The starting design is a nanobody modelled against the bacterial transcriptional regulator DegU. It sits with its framework and CDR2 against one part of the target while its long CDR3 reaches across the neighbouring loops.

Target sequence: MRVVIAEDQVLLREGLARLFVDGGHEVVAAVGDADHLLATVGGHRPDLVVVDIRMPPSFTDEGARAAREIKQVHPEVGVLVLSQHIETTHAVELVTLGGFGYLLKDRVLDVGEFLGAAQRVAAGGSALDPQVVAQLVSPAGGQGPLAELSEREREVLKLMAEGLTNTGIAKRLYLSERTVEAHVRHVLMKLRLPEGEDGHRRVLAVLAHLRETPVQ

Starting design: EVQLLESGGGEVQPGGSLRLSCAASGFTVSSSTMSWYRQAPGKQREWVSTISPDGTLGYAESVKGRFTISRDNAKNTLYLQMSSLRAEDTAVYYCAKISITYTGGLGSGRKEIYWGQGTLVTVKP

Here is the predicted structure of the unmutated complex.
Amino acid sequence: MRVVIAEDQVLLREGLARLFVDGGHEVVAAVGDADHLLATVGGHRPDLVVVDIRMPPSFTDEGARAAREIKQVHPEVGVLVLSQHIETTHAVELVTLGGFGYLLKDRVLDVGEFLGAAQRVAAGGSALDPQVVAQLVSPAGGQGPLAELSEREREVLKLMAEGLTNTGIAKRLYLSERTVEAHVRHVLMKLRLPEGEDGHRRVLAVLAHLRETPVQ
Amino acid sequence: EVQLLESGGGEVQPGGSLRLSCAASGFTVSSSTMSWYRQAPGKQREWVSTISPDGTLGYAESVKGRFTISRDNAKNTLYLQMSSLRAEDTAVYYCAKISITYTGGLGSGRKEIYWGQGTLVTVKP
């Protein structure tokens, strides 16, 4: 896949570029700030943009704003946001827009998982860092819809929330795709979610609701 | 069926203006991400401008400040107003609809780009 990298830290930017090249991908541009990023993406037409959440000129959340703008103007381009800190609500908001990934910067140390998530996002899927998912599925108390899930269903739910496909879940858990499809169906039924094209985003919305809001 | 029909191309002097139109059918322009692309002879097709459903605008650096993308929802038509034209703007201009469909599977989607036939813009040297 063709990749644009926007990261202000030189060593991380060059390390990301090498990681993608070693993975058999092409880095078509690597930039250190958010200025002109939208036009750079338009000029190169990458499959994926990797964006650090904090970049020049302001070093606030310039990368997050750029990521949203890129998605609005170039919806066919996957956008993978890297963050140093867990921001659960922010991460869920971005990923539910579709075609977004949200990973912690430390995830790059797990090369296989990082590239797998990047490839899913580039293909039009989504990705959410496993540490963010762990916070979402660890609510206070053992009651509610999550308590009705079996151990295997809970494992499947976590991988669904991370953005893995049924094929990816089957490979991860050493199960047949038919078995995974059955588990996914049961999870959606127990969460009272209709089957549909937006299953991943709906799972994230329910997990955020169960964790955050006292009102339905 | 998605159809895109461009018009408004022609010859113009440097510094001149043209307005391109793209009549759309089979979908609603206002609910879609709509783009203009161009292709000069011997070059790859390049992005020019986009308007999103919520009205967010994007422009290639080479055309920013000179070109304006817009739409008319009642006519289901996309426009590109081009001004201060230069010789390097000579190209075939294409209207595009960008479609992303998320399938019922987890973490998957389908990307499709629908193209018009193109309209030629020639800026005389």

Numbering is sequential along each chain rather than by an antibody scheme. The binder's Trp47, Thr50, Ser52 and Thr56 cover DegU's Gln72 to His74, and its Thr33, Ile98 and Ile100 gather around DegU's Pro75 and Glu76. All structures here are predicted, and every change in binding is a model's assessment of them rather than a measurement. Each design is compared with the parent sequence, the best one so far.

## Design 1: L106K and K111R

In CDR3, Leu106 rests against DegU's Met160, Gly199 and His200, while Lys111 hydrogen-bonds to the target backbone at Glu76 and Ala122. With both mutated, predicted binding is weaker, and the parent sequence stays. No reliable pose emerges to show which mutation is responsible.

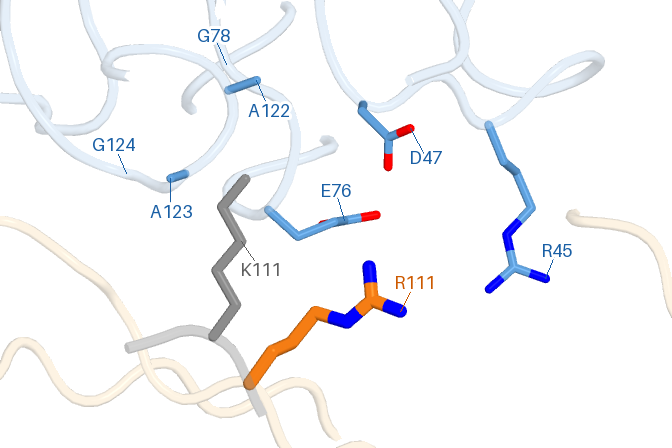
K111R near DegU's Glu76 and Ala122, with the old side chain gray, the new one orange and target residues blue. The close-ups each come from a single predicted structure, whose polar contacts are dashed; some don't hold up in repeat predictions, and the text doesn't count them.

## Design 2: L106Y and K111I

The same leucine by DegU's Met160 becomes tyrosine, and the lysine by Glu76 becomes isoleucine. The predicted loss is large, and both are dropped. The pose is uncertain, but isoleucine cannot make lysine's side-chain hydrogen bonds, which may contribute.

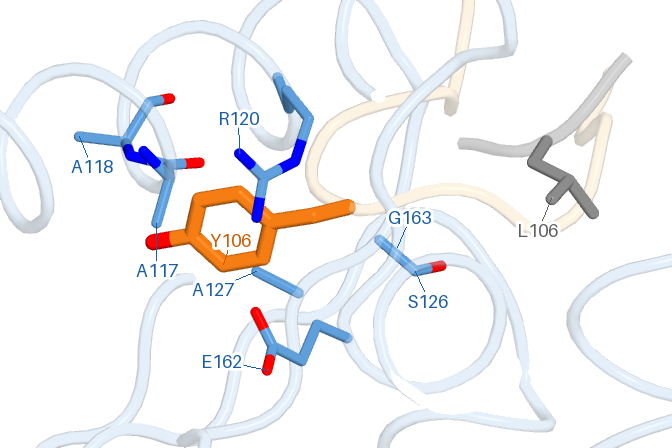
L106Y, laid onto the parent's pose, near DegU's Arg120, Ser126 and Gly163.

## Design 3: T103R

Thr103 in CDR3 only grazes DegU's Glu197 and Asp198. Arginine leaves predicted binding essentially unchanged and is not kept. It finds no lasting partner despite the nearby acids, and new contacts from the binder's Leu106 to DegU's Ser126, Ala161 and Gly163 bring no net benefit.

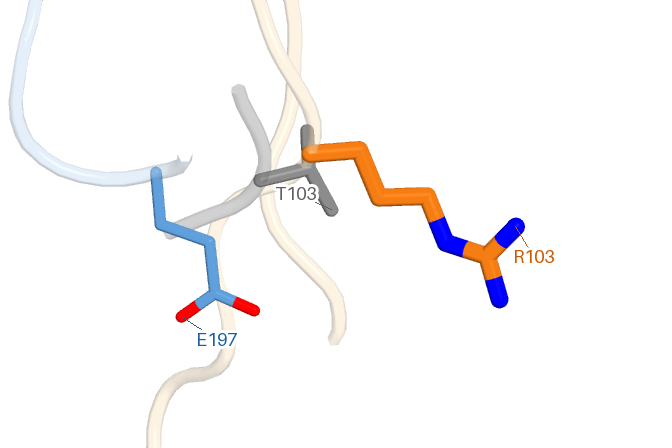
T103R beside DegU's Glu197.

## Design 4: G105P and G109K

Both CDR3 glycines lie lightly on DegU, Gly105 by Glu197 and Gly109 by Ala123 and Gly124. The pair is favored by the calculation and enters the parent sequence.

The pose shifts: Pro105 meets DegU's Arg202 and Val203, and Lys109 hydrogen-bonds to the backbone of its Glu76 and Ala122. Meanwhile the binder's Lys111 and Tyr102 lose their bonds to the Glu76 and Gly98 backbones, respectively, and its Ile98 leaves Pro75. Proline may stiffen the loop while lysine anchors it, though their contributions cannot be separated.

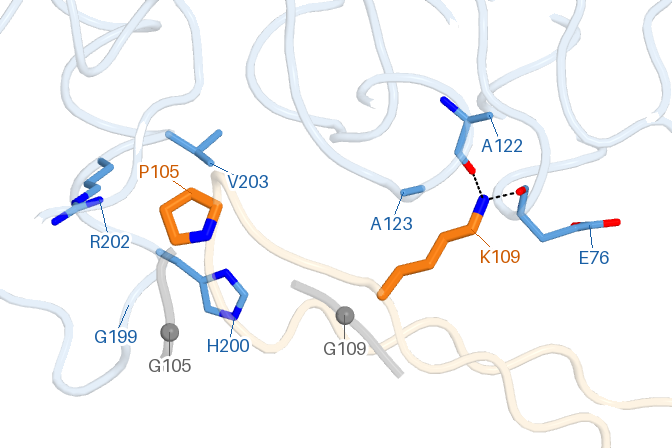
G105P and G109K, with the old binder laid onto the new pose, near DegU's Glu76, Ala122, Arg202 and Val203.

## Design 5: D54N and Y102Q

Asp54 in CDR2 forms a salt bridge with DegU's Arg68 and touches Gln72; Tyr102 in CDR3 lies against the target's Gly98 and Gly124. Predicted binding is much weaker, so neither mutation stays. The model gives no dependable placement, and losing either the charge or the flat aromatic ring could matter.

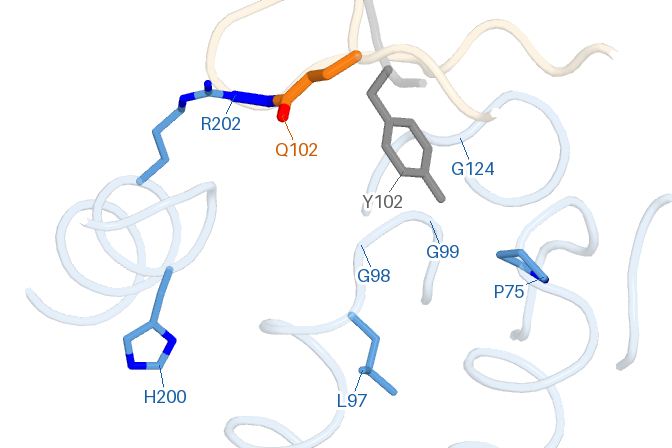
Y102Q near DegU's Gly98, Gly99 and Gly124.

## Design 6: T56Y and G58L

In CDR2, Thr56 sits against DegU's Gln72 and Val73, and Gly58 brushes its Leu38 and Val73. The calculation strongly disfavors this pair, leaving the parent unchanged. Both mutations add bulk, so crowding is plausible, although there is no trustworthy pose to confirm it.

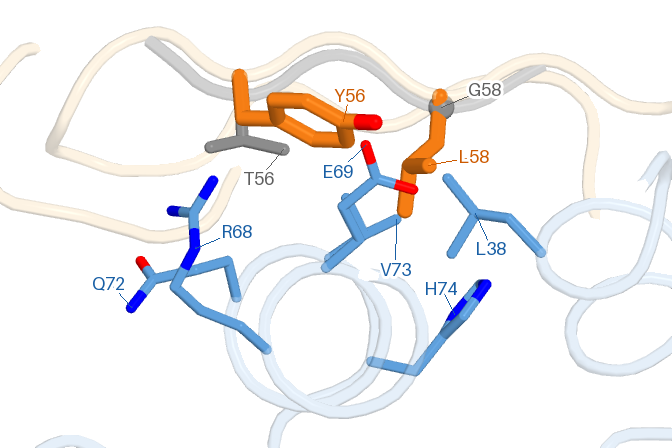
T56Y and G58L, laid onto the parent's pose, near DegU's Leu38, Gln72 and Val73.

## Design 7: T33N and K109V

Thr33 in CDR1 touches DegU's Pro75, and the binder's Lys109 bonds to the backbone at Glu76 and Ala122. A large predicted loss rules the pair out. The pose is unresolved; valine has no amine to offer backbone carbonyls, but the mutation at 33 may also be costly.

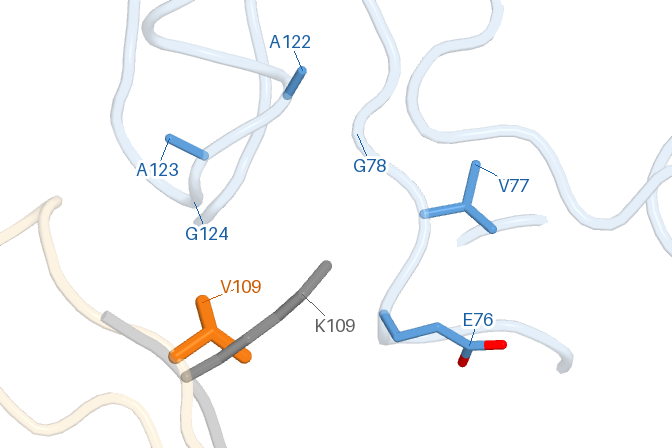
K109V near DegU's Glu76, Ala122 and Ala123.

## Design 8: I100N

Ile100 in CDR3 presses against DegU's Pro75 and Glu76. Asparagine makes predicted binding much weaker and is discarded. It still touches both residues and even adds a hydrogen bond to the Pro75 backbone. That bond probably fails to repay the cost of stripping water from an amide and giving up nonpolar packing.

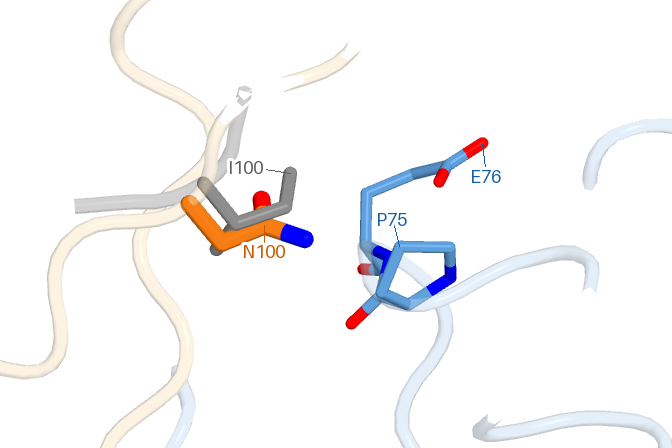
I100N beside DegU's Pro75 and Glu76.

## Design 9: I100K and K109N

Here the binder trades both Ile100, on DegU's Pro75 and Glu76, and Lys109, bonded to the nearby target backbone. This design is heavily disfavored by the calculation and set aside. No clear pose results; a charge at 100, a shorter reach at 109, or both could explain the loss.

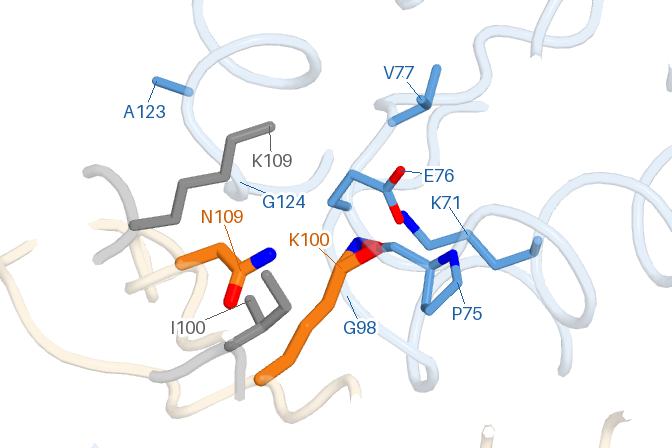
I100K and K109N near DegU's Lys71, Pro75, Glu76 and Ala123.

## Design 10: I100V

The binder's Ile100, still against DegU's Pro75 and Glu76, is shortened by one carbon. The result is a predicted gain, and valine joins the parent sequence. It keeps both contacts, while the binder's Thr56 now also reaches DegU's Glu69. A smaller branched, nonpolar side chain may let the surfaces settle together more closely.

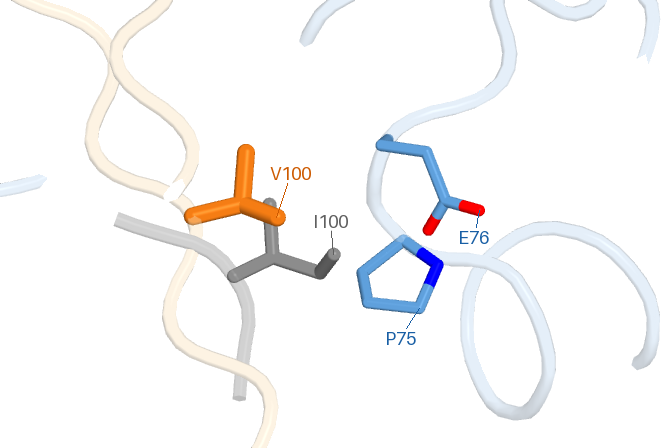
I100V beside DegU's Pro75 and Glu76.

## Design 11: G107Q

Gly107 in CDR3 skims DegU's Ala123, Gly124 and Gly125. Predicted binding is weaker with glutamine, so glycine remains. The new residue makes only glancing contact with the target's Gly124, Gly125 and His200, which does not explain the loss. Perhaps the loop needs glycine's backbone freedom.

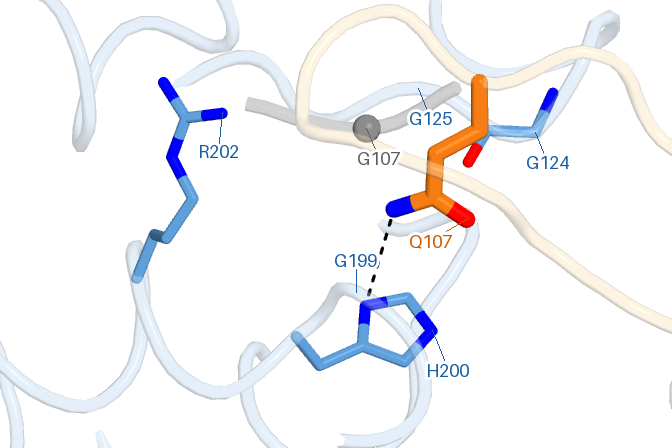
G107Q near DegU's Gly124, Gly125 and His200.

## Design 12: V100W

The binder's Val100, resting on DegU's Pro75 and Glu76, becomes tryptophan. This brings a large predicted loss, and valine stays. The binder cannot be placed with any certainty. Alongside the earlier variants, this suggests that position 100 needs to be compact as well as nonpolar.

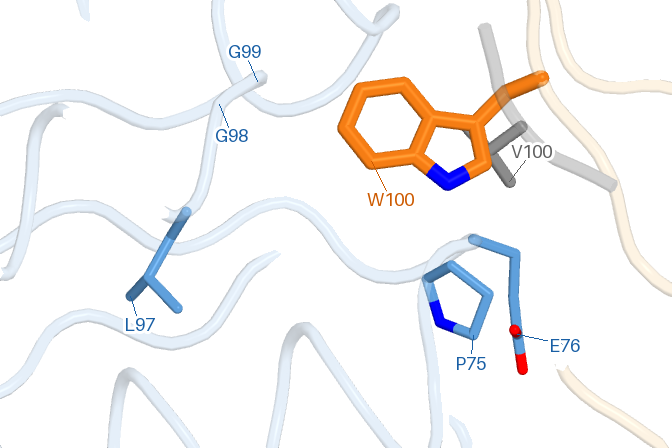
V100W near DegU's Pro75, Glu76 and Gly98.

## Design 13: S52G and S108G

Ser52 in CDR2 contacts DegU's Gln72, whereas Ser108 in CDR3 has no consistent partner. Predicted binding is stronger, and both glycines are carried forward.

Gly52 hardly reaches Gln72, but the binder's Asp54 gains a backbone hydrogen bond to that residue. Gly108 and Pro105 form backbone-to-backbone hydrogen bonds with DegU's Ala123 and Ser126, respectively. Removing side chains may let the main chain approach more closely, though neither mutation is tested alone.

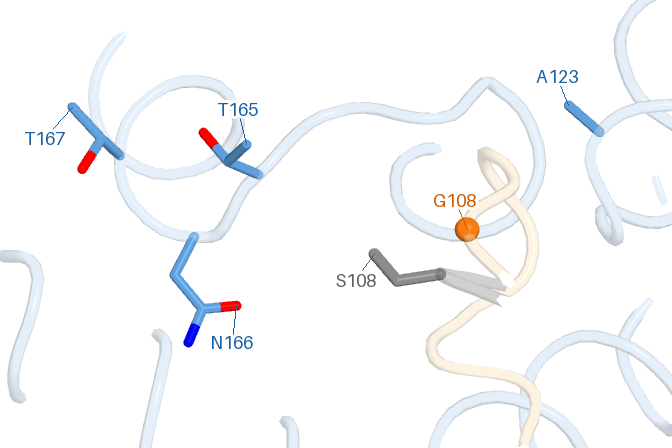
S108G near DegU's Ala123 and Thr165.

## Design 14: Y102R and P105L

The binder's Tyr102 now hydrogen-bonds to DegU's Lys71, His200 and Pro75 backbone and covers Gly98, Gly99 and Gly124; its Pro105 bonds to the Ser126 backbone. The pair is disfavored by the calculation and not retained.

Leu105 preserves the backbone bond, and the binder's Leu106 picks up DegU's Arg120. Arg102 keeps the Pro75 bond and glycine contacts but brings a positive charge close to Lys71. Repulsion is a likely factor, possibly alongside the loss of proline's rigidity.

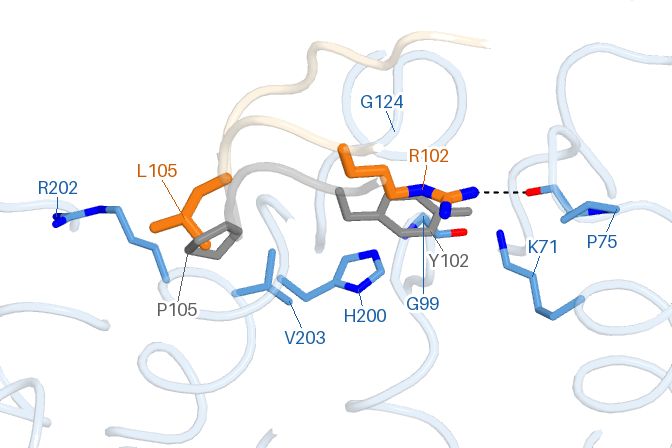
Y102R and P105L near DegU's Lys71, Pro75, His200 and Val203.

## Design 15: K111A

Lys111 in CDR3 now makes a salt bridge with DegU's Glu76. Predicted binding is about the same with alanine, and the parent stands. Ala111 scarcely meets Glu76, while the binder's Ile98 regains DegU's Pro75 and its Leu106 leaves Gly163. The salt bridge appears dispensable here, perhaps because Lys109 holds the adjacent target backbone.

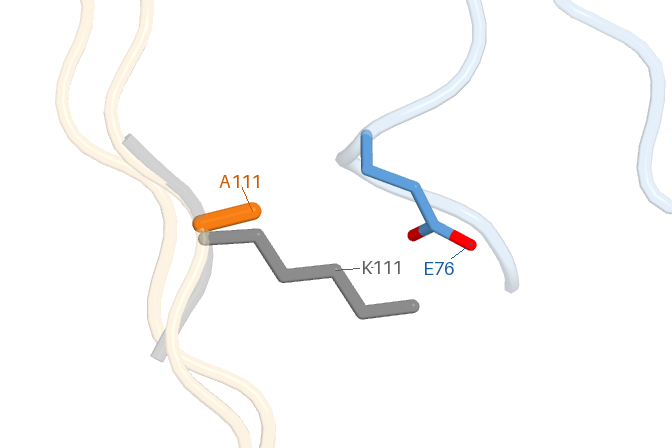
K111A beside DegU's Glu76.

## What DegU wants from a binder

Design 13 is the best overall, carrying S52G, I100V, G105P, S108G and G109K. Its predicted binding is much stronger than the start's, and its interface is modelled with confidence.

Final sequence: EVQLLESGGGEVQPGGSLRLSCAASGFTVSSSTMSWYRQAPGKQREWVSTIGPDGTLGYAESVKGRFTISRDNAKNTLYLQMSSLRAEDTAVYYCAKISVTYTGPLGGKRKEIYWGQGTLVTVKP

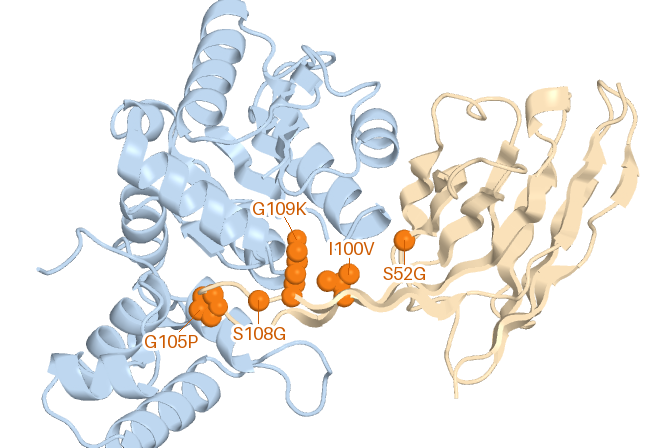
The final complex, with DegU pale blue, the binder pale orange and side chains that differ from the start as orange spheres.

In the model, the binder's Trp47, Thr50, Asp54 and Thr56 hold the region around DegU's Gln72 and Val73, and Thr33 meets Pro75. In CDR3, the predictions most clearly favor a compact nonpolar residue at 100, with valine the best tried, and they prefer glycine to glutamine at 107. Paired mutations give less direct support for tyrosine at 102, proline at 105, glycines at 52 and 108, and a lysine at 109 that reaches the target backbone.

The predictions argue against polar or bulky residues at binder position 100 and, more tentatively, against added bulk at 56 and 58 or positive charge beside DegU's Lys71. Overall they favor a close fit to DegU's loop backbones, while an added charge at 103 or the salt bridge from 111 makes little difference.